The binder covers a surface of FAD synthase, from a Nitrospirota bacterium, where the edge of a β-strand lies between helices. The strand offers backbone hydrogen bonds, while the helices and nearby loops present both hydrophobic and polar side chains.

Target sequence: MFCKRVREESLKKKLVVCAGTFDHLHLGHANFLKQAKVLGDELVVIVARDENVRHIKNILPEHNENERRESVEKTGIPDKAILGYTDKDIFKILENLKPDIIALGYDQRVSEEKIKERALLN

Starting minibinder, 94 residues: SREEKEELIRRAIAEFRRIAPGYPSPELELPDGTQFFRLPPPGAFESPAQRRIPEAMERLIGILARKRLSEMSDEELDEVLERLERAIELARAQ

At the outset, the binder's second strand pairs with the target between D100 and Y106. Its first strand rests on target E112 and I115, and its second helix lies against the target helix bearing Q35, V38 and L39. Both chains have a Q35 and an L39, so target residues are always identified as such; all others are the binder's.

All structures are computed, and each statement about binding is a prediction drawn from a modelled interface, with nothing measured. Each step is compared with the reference, the best design up to that point.

## Step 1: L28R, Q35P, L39T, P41W

With L28R, Q35P, L39T and P41W, predicted affinity decreases sharply. The model cannot place this variant reliably. In the reference, Q35 and L39 both pair with the target backbone. Proline lacks an amide hydrogen and threonine is less hydrophobic than leucine, so either could compromise the second strand, though neither is tested alone.

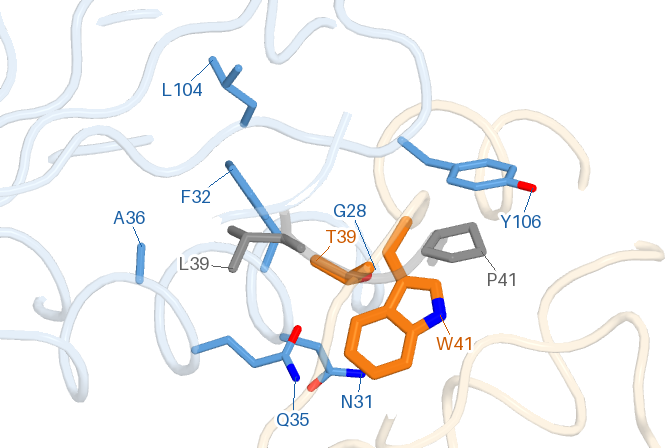
L39T and P41W near target F32, Q35 and Y106, with old side chains gray, new ones orange and target residues blue. These views use one predicted model apiece and draw its polar contacts as dashes; the discussion ignores those that don't recur across predictions.

## Step 2: E27S, L30F, F37W, R51Q

The combination of E27S, L30F, F37W and R51Q scores above the reference, and all four are carried forward. On the first strand, S27 hydrogen-bonds to target E112, and F30 extends beyond target I115 to K116 and A119. W37 preserves the strand pairing and its contact with target L39 while adding target I101 and A103. In the second helix, Q51 gains target N31. The larger aromatics plausibly cover more hydrophobic surface, but the credit cannot be divided.

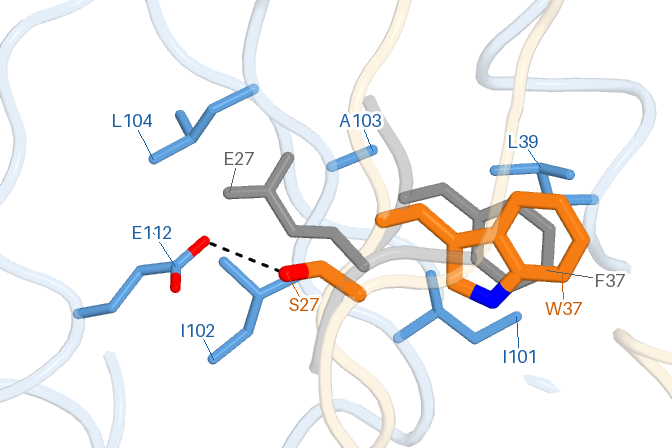
F37W and E27S with target L39, I101, A103 and E112.

## Step 3: P24M

Computed binding goes down with P24M. The loop proline rests against target Q35, whereas methionine finds no lasting partner, and R17, P21 and S25 lose contact with target Y106. Proline's rigidity may help shape this loop.

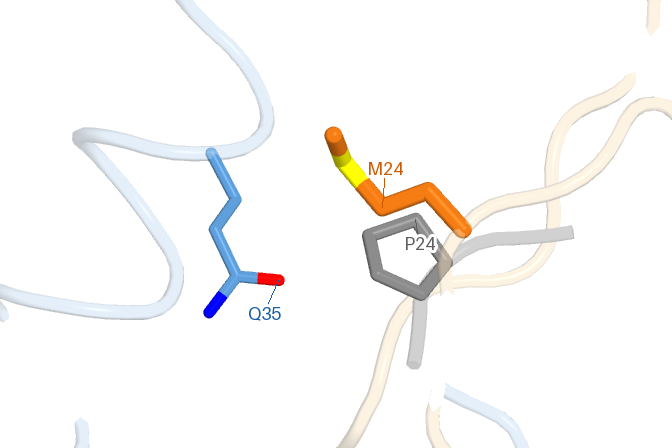
P24M beside target Q35.

## Step 4: R17F, F30K, P41F, P42Y

A variant carrying R17F, F30K, P41F and P42Y is less likely to bind, by the model. K30 retains only target A119. None of the new aromatics settles on the surface: F17 leaves target Y106, F41 merely grazes the target, and Y42 gives up the proline's seat on target G28, H29 and F32. The loop after the second strand may have little room for bulk.

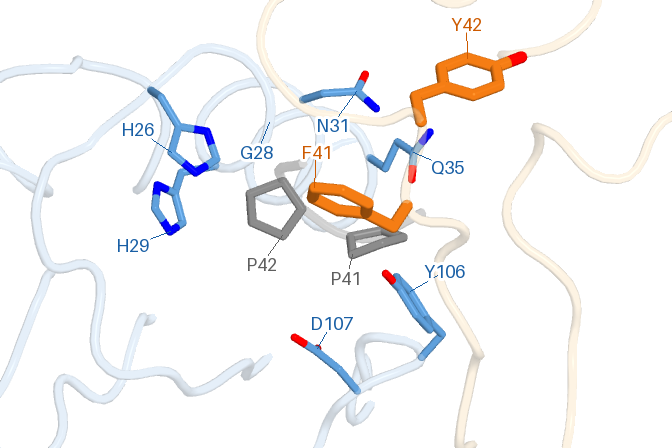
P41F and P42Y near target G28, H29, Y106 and D107.

## Step 5: L39I

The single substitution L39I scores below the reference. Strand pairing survives, but the side chain trades target A36 for target Q35 and L104, and Y23, among others, loses contact with target Y106. Since the two residues are isomers, branching close to the backbone probably suits this site less well.

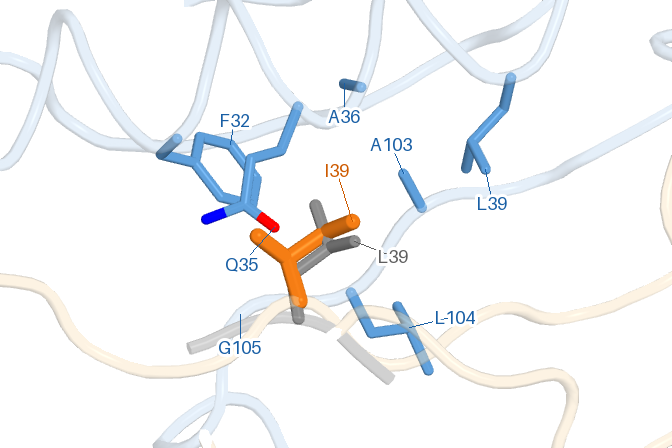
L39I among target F32, Q35, A36 and L104.

## Step 6: L28I, Q35M, W37F, Q51R

Together, L28I, Q35M, W37F and Q51R decrease predicted affinity greatly. No dependable bound arrangement emerges. The reversions remove the tryptophan that reaches target I101 and the glutamine that reaches target N31, but their effects cannot be separated from those of the other substitutions.

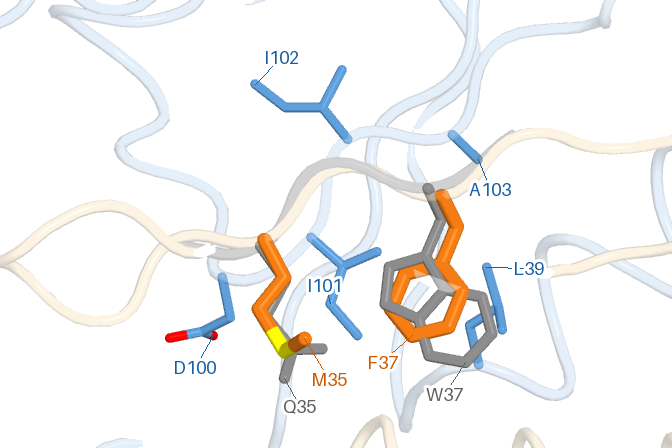
W37F and Q35M with target L39, D100, I101 and I102.

## Step 7: Q35K, M72L

After Q35K and M72L, computed binding goes down. K35 makes the same backbone bonds to target D100 and I102, and loop position 72 stays off the interface. R17, P21 and Y23 disengage from target Y106, but contacts at the substituted sites do not explain the result.

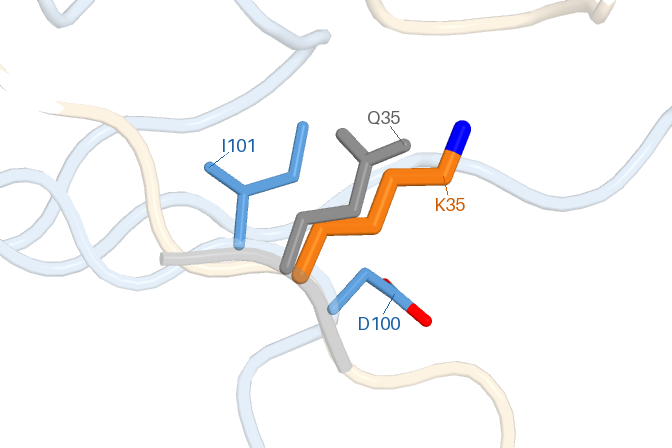
Q35K beside target D100 and I101.

## Step 8: S27P, Q35M, F36Y, F45Y

The design with S27P, Q35M, F36Y and F45Y scores below the reference. P27 forfeits the hydrogen bond to target E112, while M35 maintains the pairing. Where F36 lies across target I102, L104, E112 and I115, tyrosine holds only the first, perhaps because its hydroxyl is ill suited to a largely hydrophobic patch. In the loop, Y45 gains packing and a hydrogen bond to target Q35 without rescuing the set.

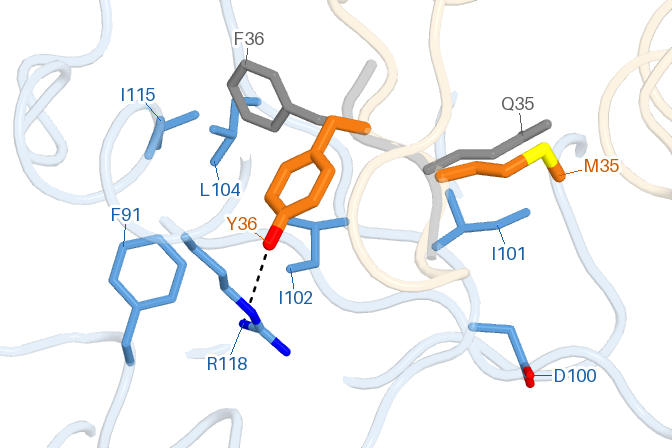
F36Y and Q35M near target D100, I102, L104 and I115.

## Step 9: R17K, E58Y

Predicted affinity increases with R17K and E58Y, and this variant becomes the reference. On the second helix, E58 only brushes target V38, whereas tyrosine lies along target N31, K34 and Q35 and hydrogen-bonds to the asparagine. F45 also gains a backbone bond to target G28. K17, in the first helix, loses the contact with target Y106, so the tyrosine, whose ring and hydroxyl suit a polar helix face, is the likelier contributor, although it is not isolated.

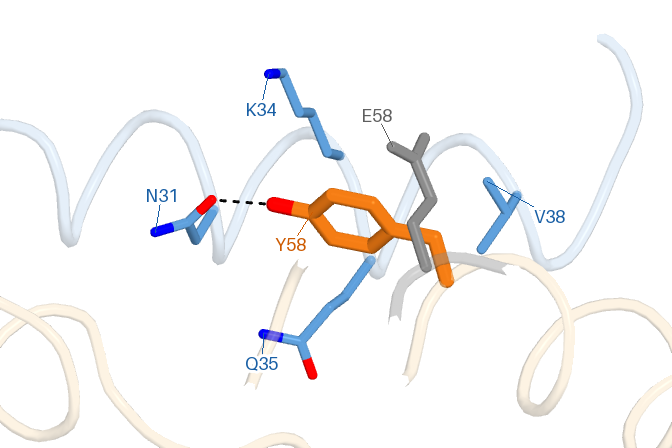
E58Y with target N31, K34, Q35 and V38, the old binder laid onto the new pose.

## Step 10: G62L

G62L makes the design much less likely to bind, by the model. This second-helix glycine sits just within reach of target V38. Leucine only skims target K14 and L39, and the binder shifts, losing contacts with target H29, Y106 and K116. A small residue may be needed for the helices to approach closely.

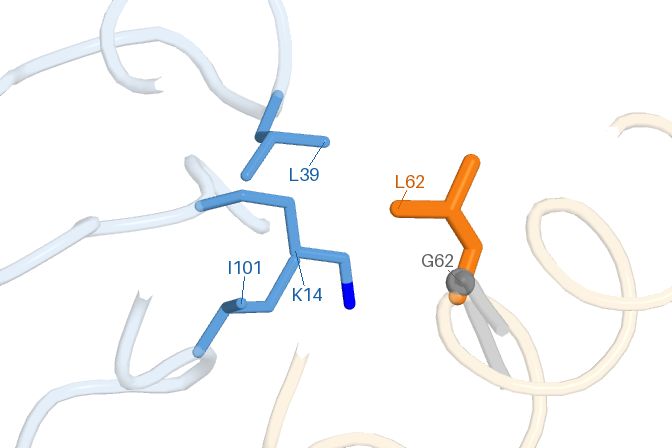
G62L near target K14, L39 and I101, the old binder superposed on the new pose.

## Step 11: F30W, E46F

The pair F30W and E46F scores far below the reference. F30 touches target K116 and the loop residue E46 touches target H26, but neither replacement keeps a stable contact. The backbone bond from F45 to target G28 also disappears. The larger rings may simply fail to fit these sites.

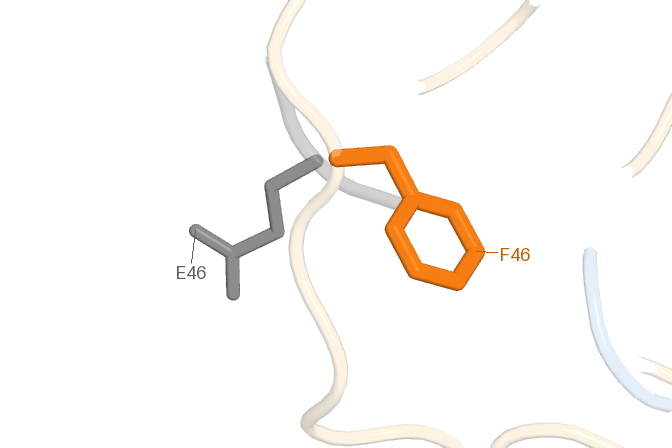
E46F, the old binder laid onto the new pose, with no target residue near enough to draw.

## Step 12: P40A

With P40A, predicted affinity decreases. The proline, just past the second strand, makes only glancing contacts, and alanine adds a backbone hydrogen bond to target Q35. However, P41 loses target Y106 and F45 loses its bond to target G28, suggesting that P40 serves mainly to position the loop.

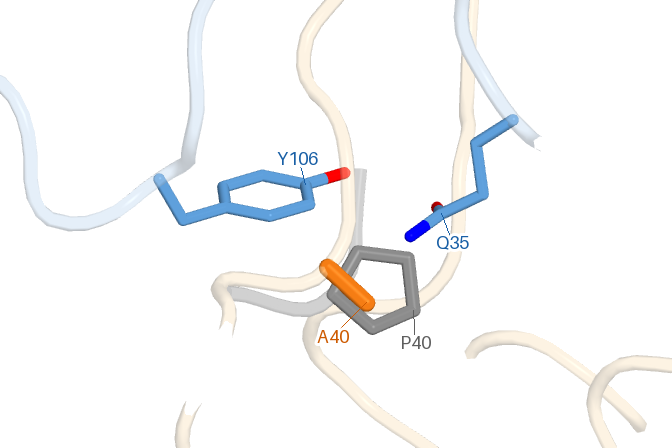
P40A with target Q35 and Y106.

## Step 13: P42T, Y58W

Computed binding goes down steeply when P42T and Y58W are combined. The variant has no trustworthy placement. In the reference, P42 sits on target H29 and F32, and Y58 bonds to target N31. Threonine could loosen the loop, and tryptophan is bulkier than tyrosine and lacks its hydroxyl; either might be responsible.

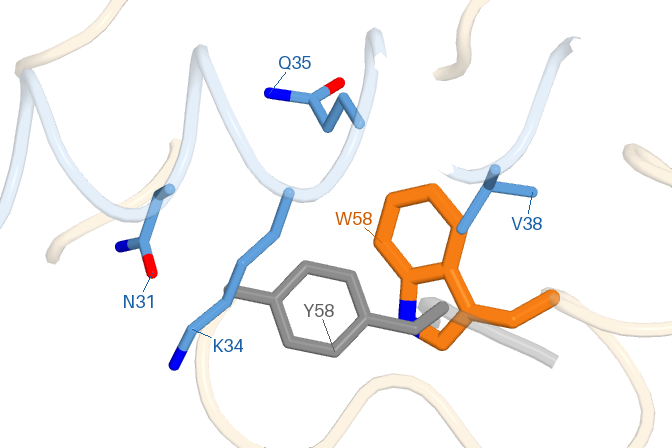
Y58W near target N31, K34, Q35 and V38.

## Step 14: W37F

On its own, the reversion W37F scores far below the reference. Phenylalanine still pairs with the target strand and touches target L39 and I101, even adding target A103. Yet the binder moves, and contacts with target H29, Y106 and K116 are lost elsewhere. The larger indole appears to set how the whole binder sits.

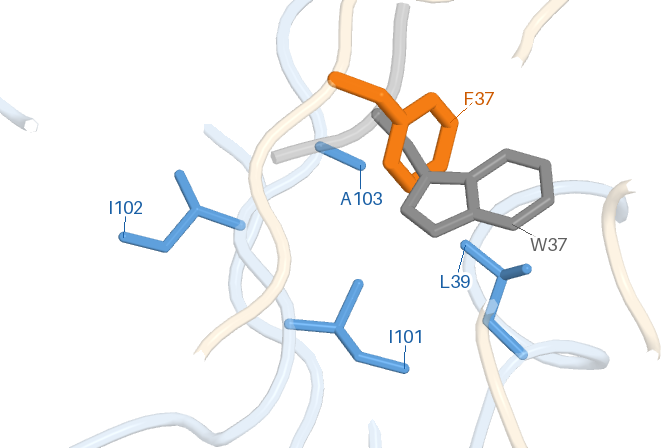
W37F among target L39, I101, I102 and A103.

## Step 15: F36I

F36I makes the design more likely to bind, by the model, and joins the reference. Isoleucine keeps the hydrophobic contacts with target I102, L104 and I115 and drops the one with target E112. No new contact explains the gain; a compact aliphatic residue with high strand propensity may fit this patch more comfortably.

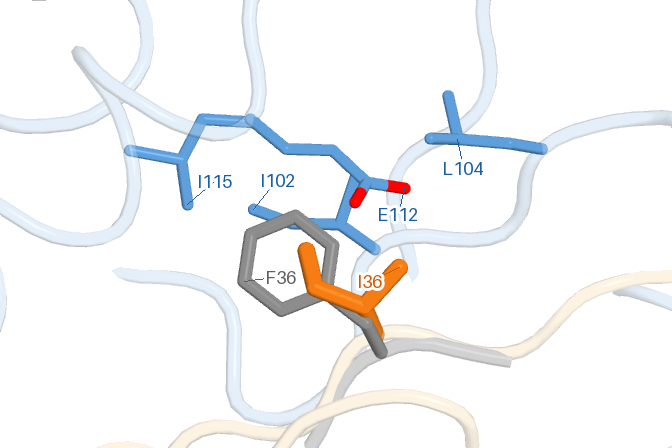
F36I with target I102, L104, E112 and I115.

## Step 16: I36V, R38F, P42H, P48V

The substitutions I36V, R38F, P42H and P48V bring a large decrease in predicted affinity. The complex is too uncertain to read. In the reference, R38 hydrogen-bonds to the backbone of target G105 and Q108 and forms a salt bridge with target E112, interactions a phenyl ring cannot reproduce. That is a plausible cause, although I36 and P42 also touch the target, unlike P48.

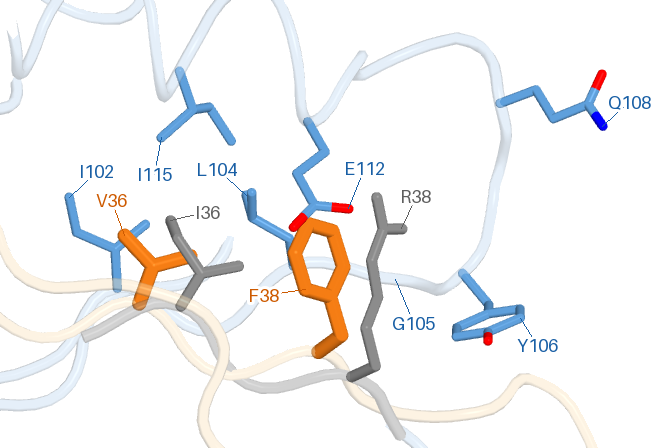
R38F and I36V near target L104, G105, Q108 and E112.

## Step 17: F30V, P40I, P42R, F45L

With F30V, P40I, P42R and F45L, the design scores far below the reference. The model settles on no convincing complex. Valine shortens a side chain that reaches target I115 and A119, while the other substitutions remodel the loop over target G28, H29 and F32, possibly leaving it too flexible.

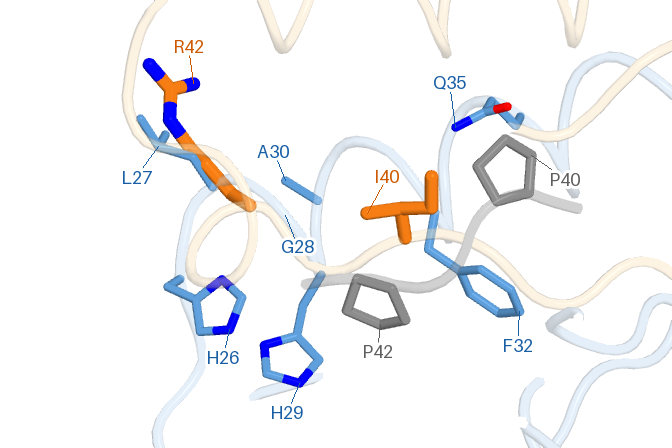
P42R and P40I near target G28, H29 and F32, the variant laid onto the earlier pose.

## Step 18: K67R

K67R sends computed binding far down. This loop lysine has no persistent target contact, and arginine preserves its charge, yet the variant cannot be positioned with confidence. The contacts offer no explanation.

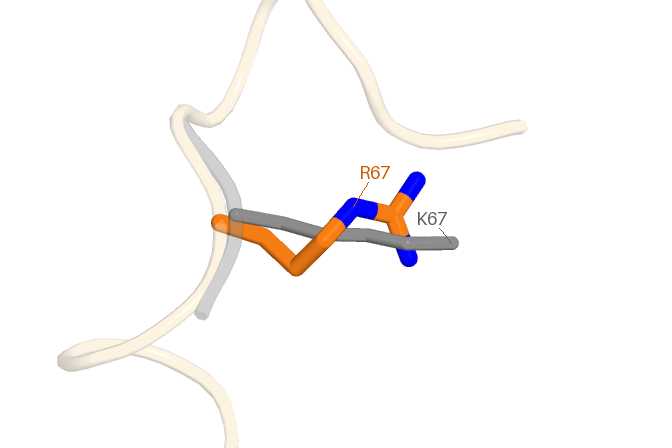
K67R, the variant superposed on the earlier pose, with no target residue close enough to show.

## Step 19: L39I, R66L

By the model, L39I with R66L is far less likely to bind. Its placement is unresolved. L39I is already unfavorable alone, and leucine at the end of the second helix cannot replace the salt bridge from R66 to target D41 or its bonds to the backbone of target V38 and G40. Losing that polar anchor probably adds to the cost.

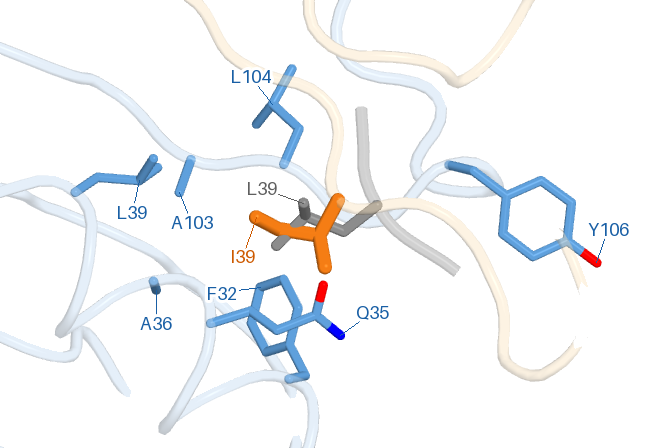
L39I with target F32, Q35, A36 and Y106.

## The final design and what the target favors

The best design is that of step 15, which carries R17K, E27S, L30F, F36I, F37W, R51Q and E58Y. Its predicted affinity is far above that of the start, and its interface is modelled with confidence.

Final sequence: SREEKEELIRRAIAEFKRIAPGYPSPSLEFPDGTQIWRLPPPGAFESPAQQRIPEAMYRLIGILARKRLSEMSDEELDEVLERLERAIELARAQ

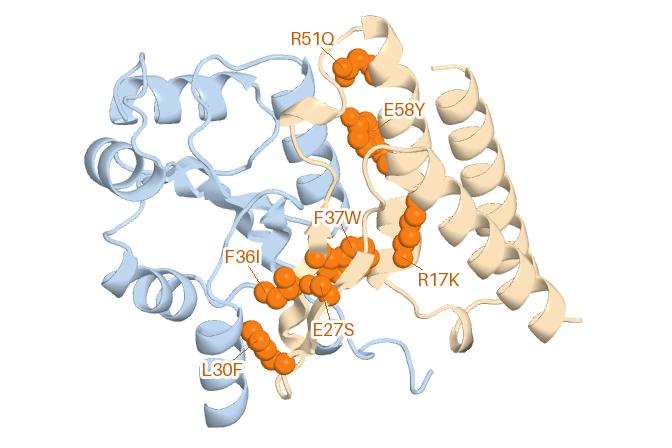
The final complex, with the target pale blue, the binder pale orange and side chains that differ from the start as orange spheres.

The predictions favor a binder whose residues 35 to 39 pair with the target's strand edge. Along that strand they prefer isoleucine at 36 against target I102, L104 and I115, tryptophan at 37 against target L39 and I101, and leucine at 39 against target F32, Q35 and A36. Each preference is supported by a single substitution.

Evidence from combined substitutions is less direct. It favors tyrosine at 58 beside target N31, phenylalanine at 30 over target I115 and A119, and arginines at 38 and 66 to meet target E112 and D41. Prolines at 24, 40 and probably 42, along with glycine at 62, appear to preserve the shape that presents these contacts.

The predictions disfavor a smaller ring at 37, isoleucine at 39 and bulk at 62. Less certainly, they count against proline in the pairing strand, tyrosine at 36, and new aromatics at loop positions 41, 42 and 46. Even a conservative substitution away from the interface, such as K67R, can carry a large predicted cost.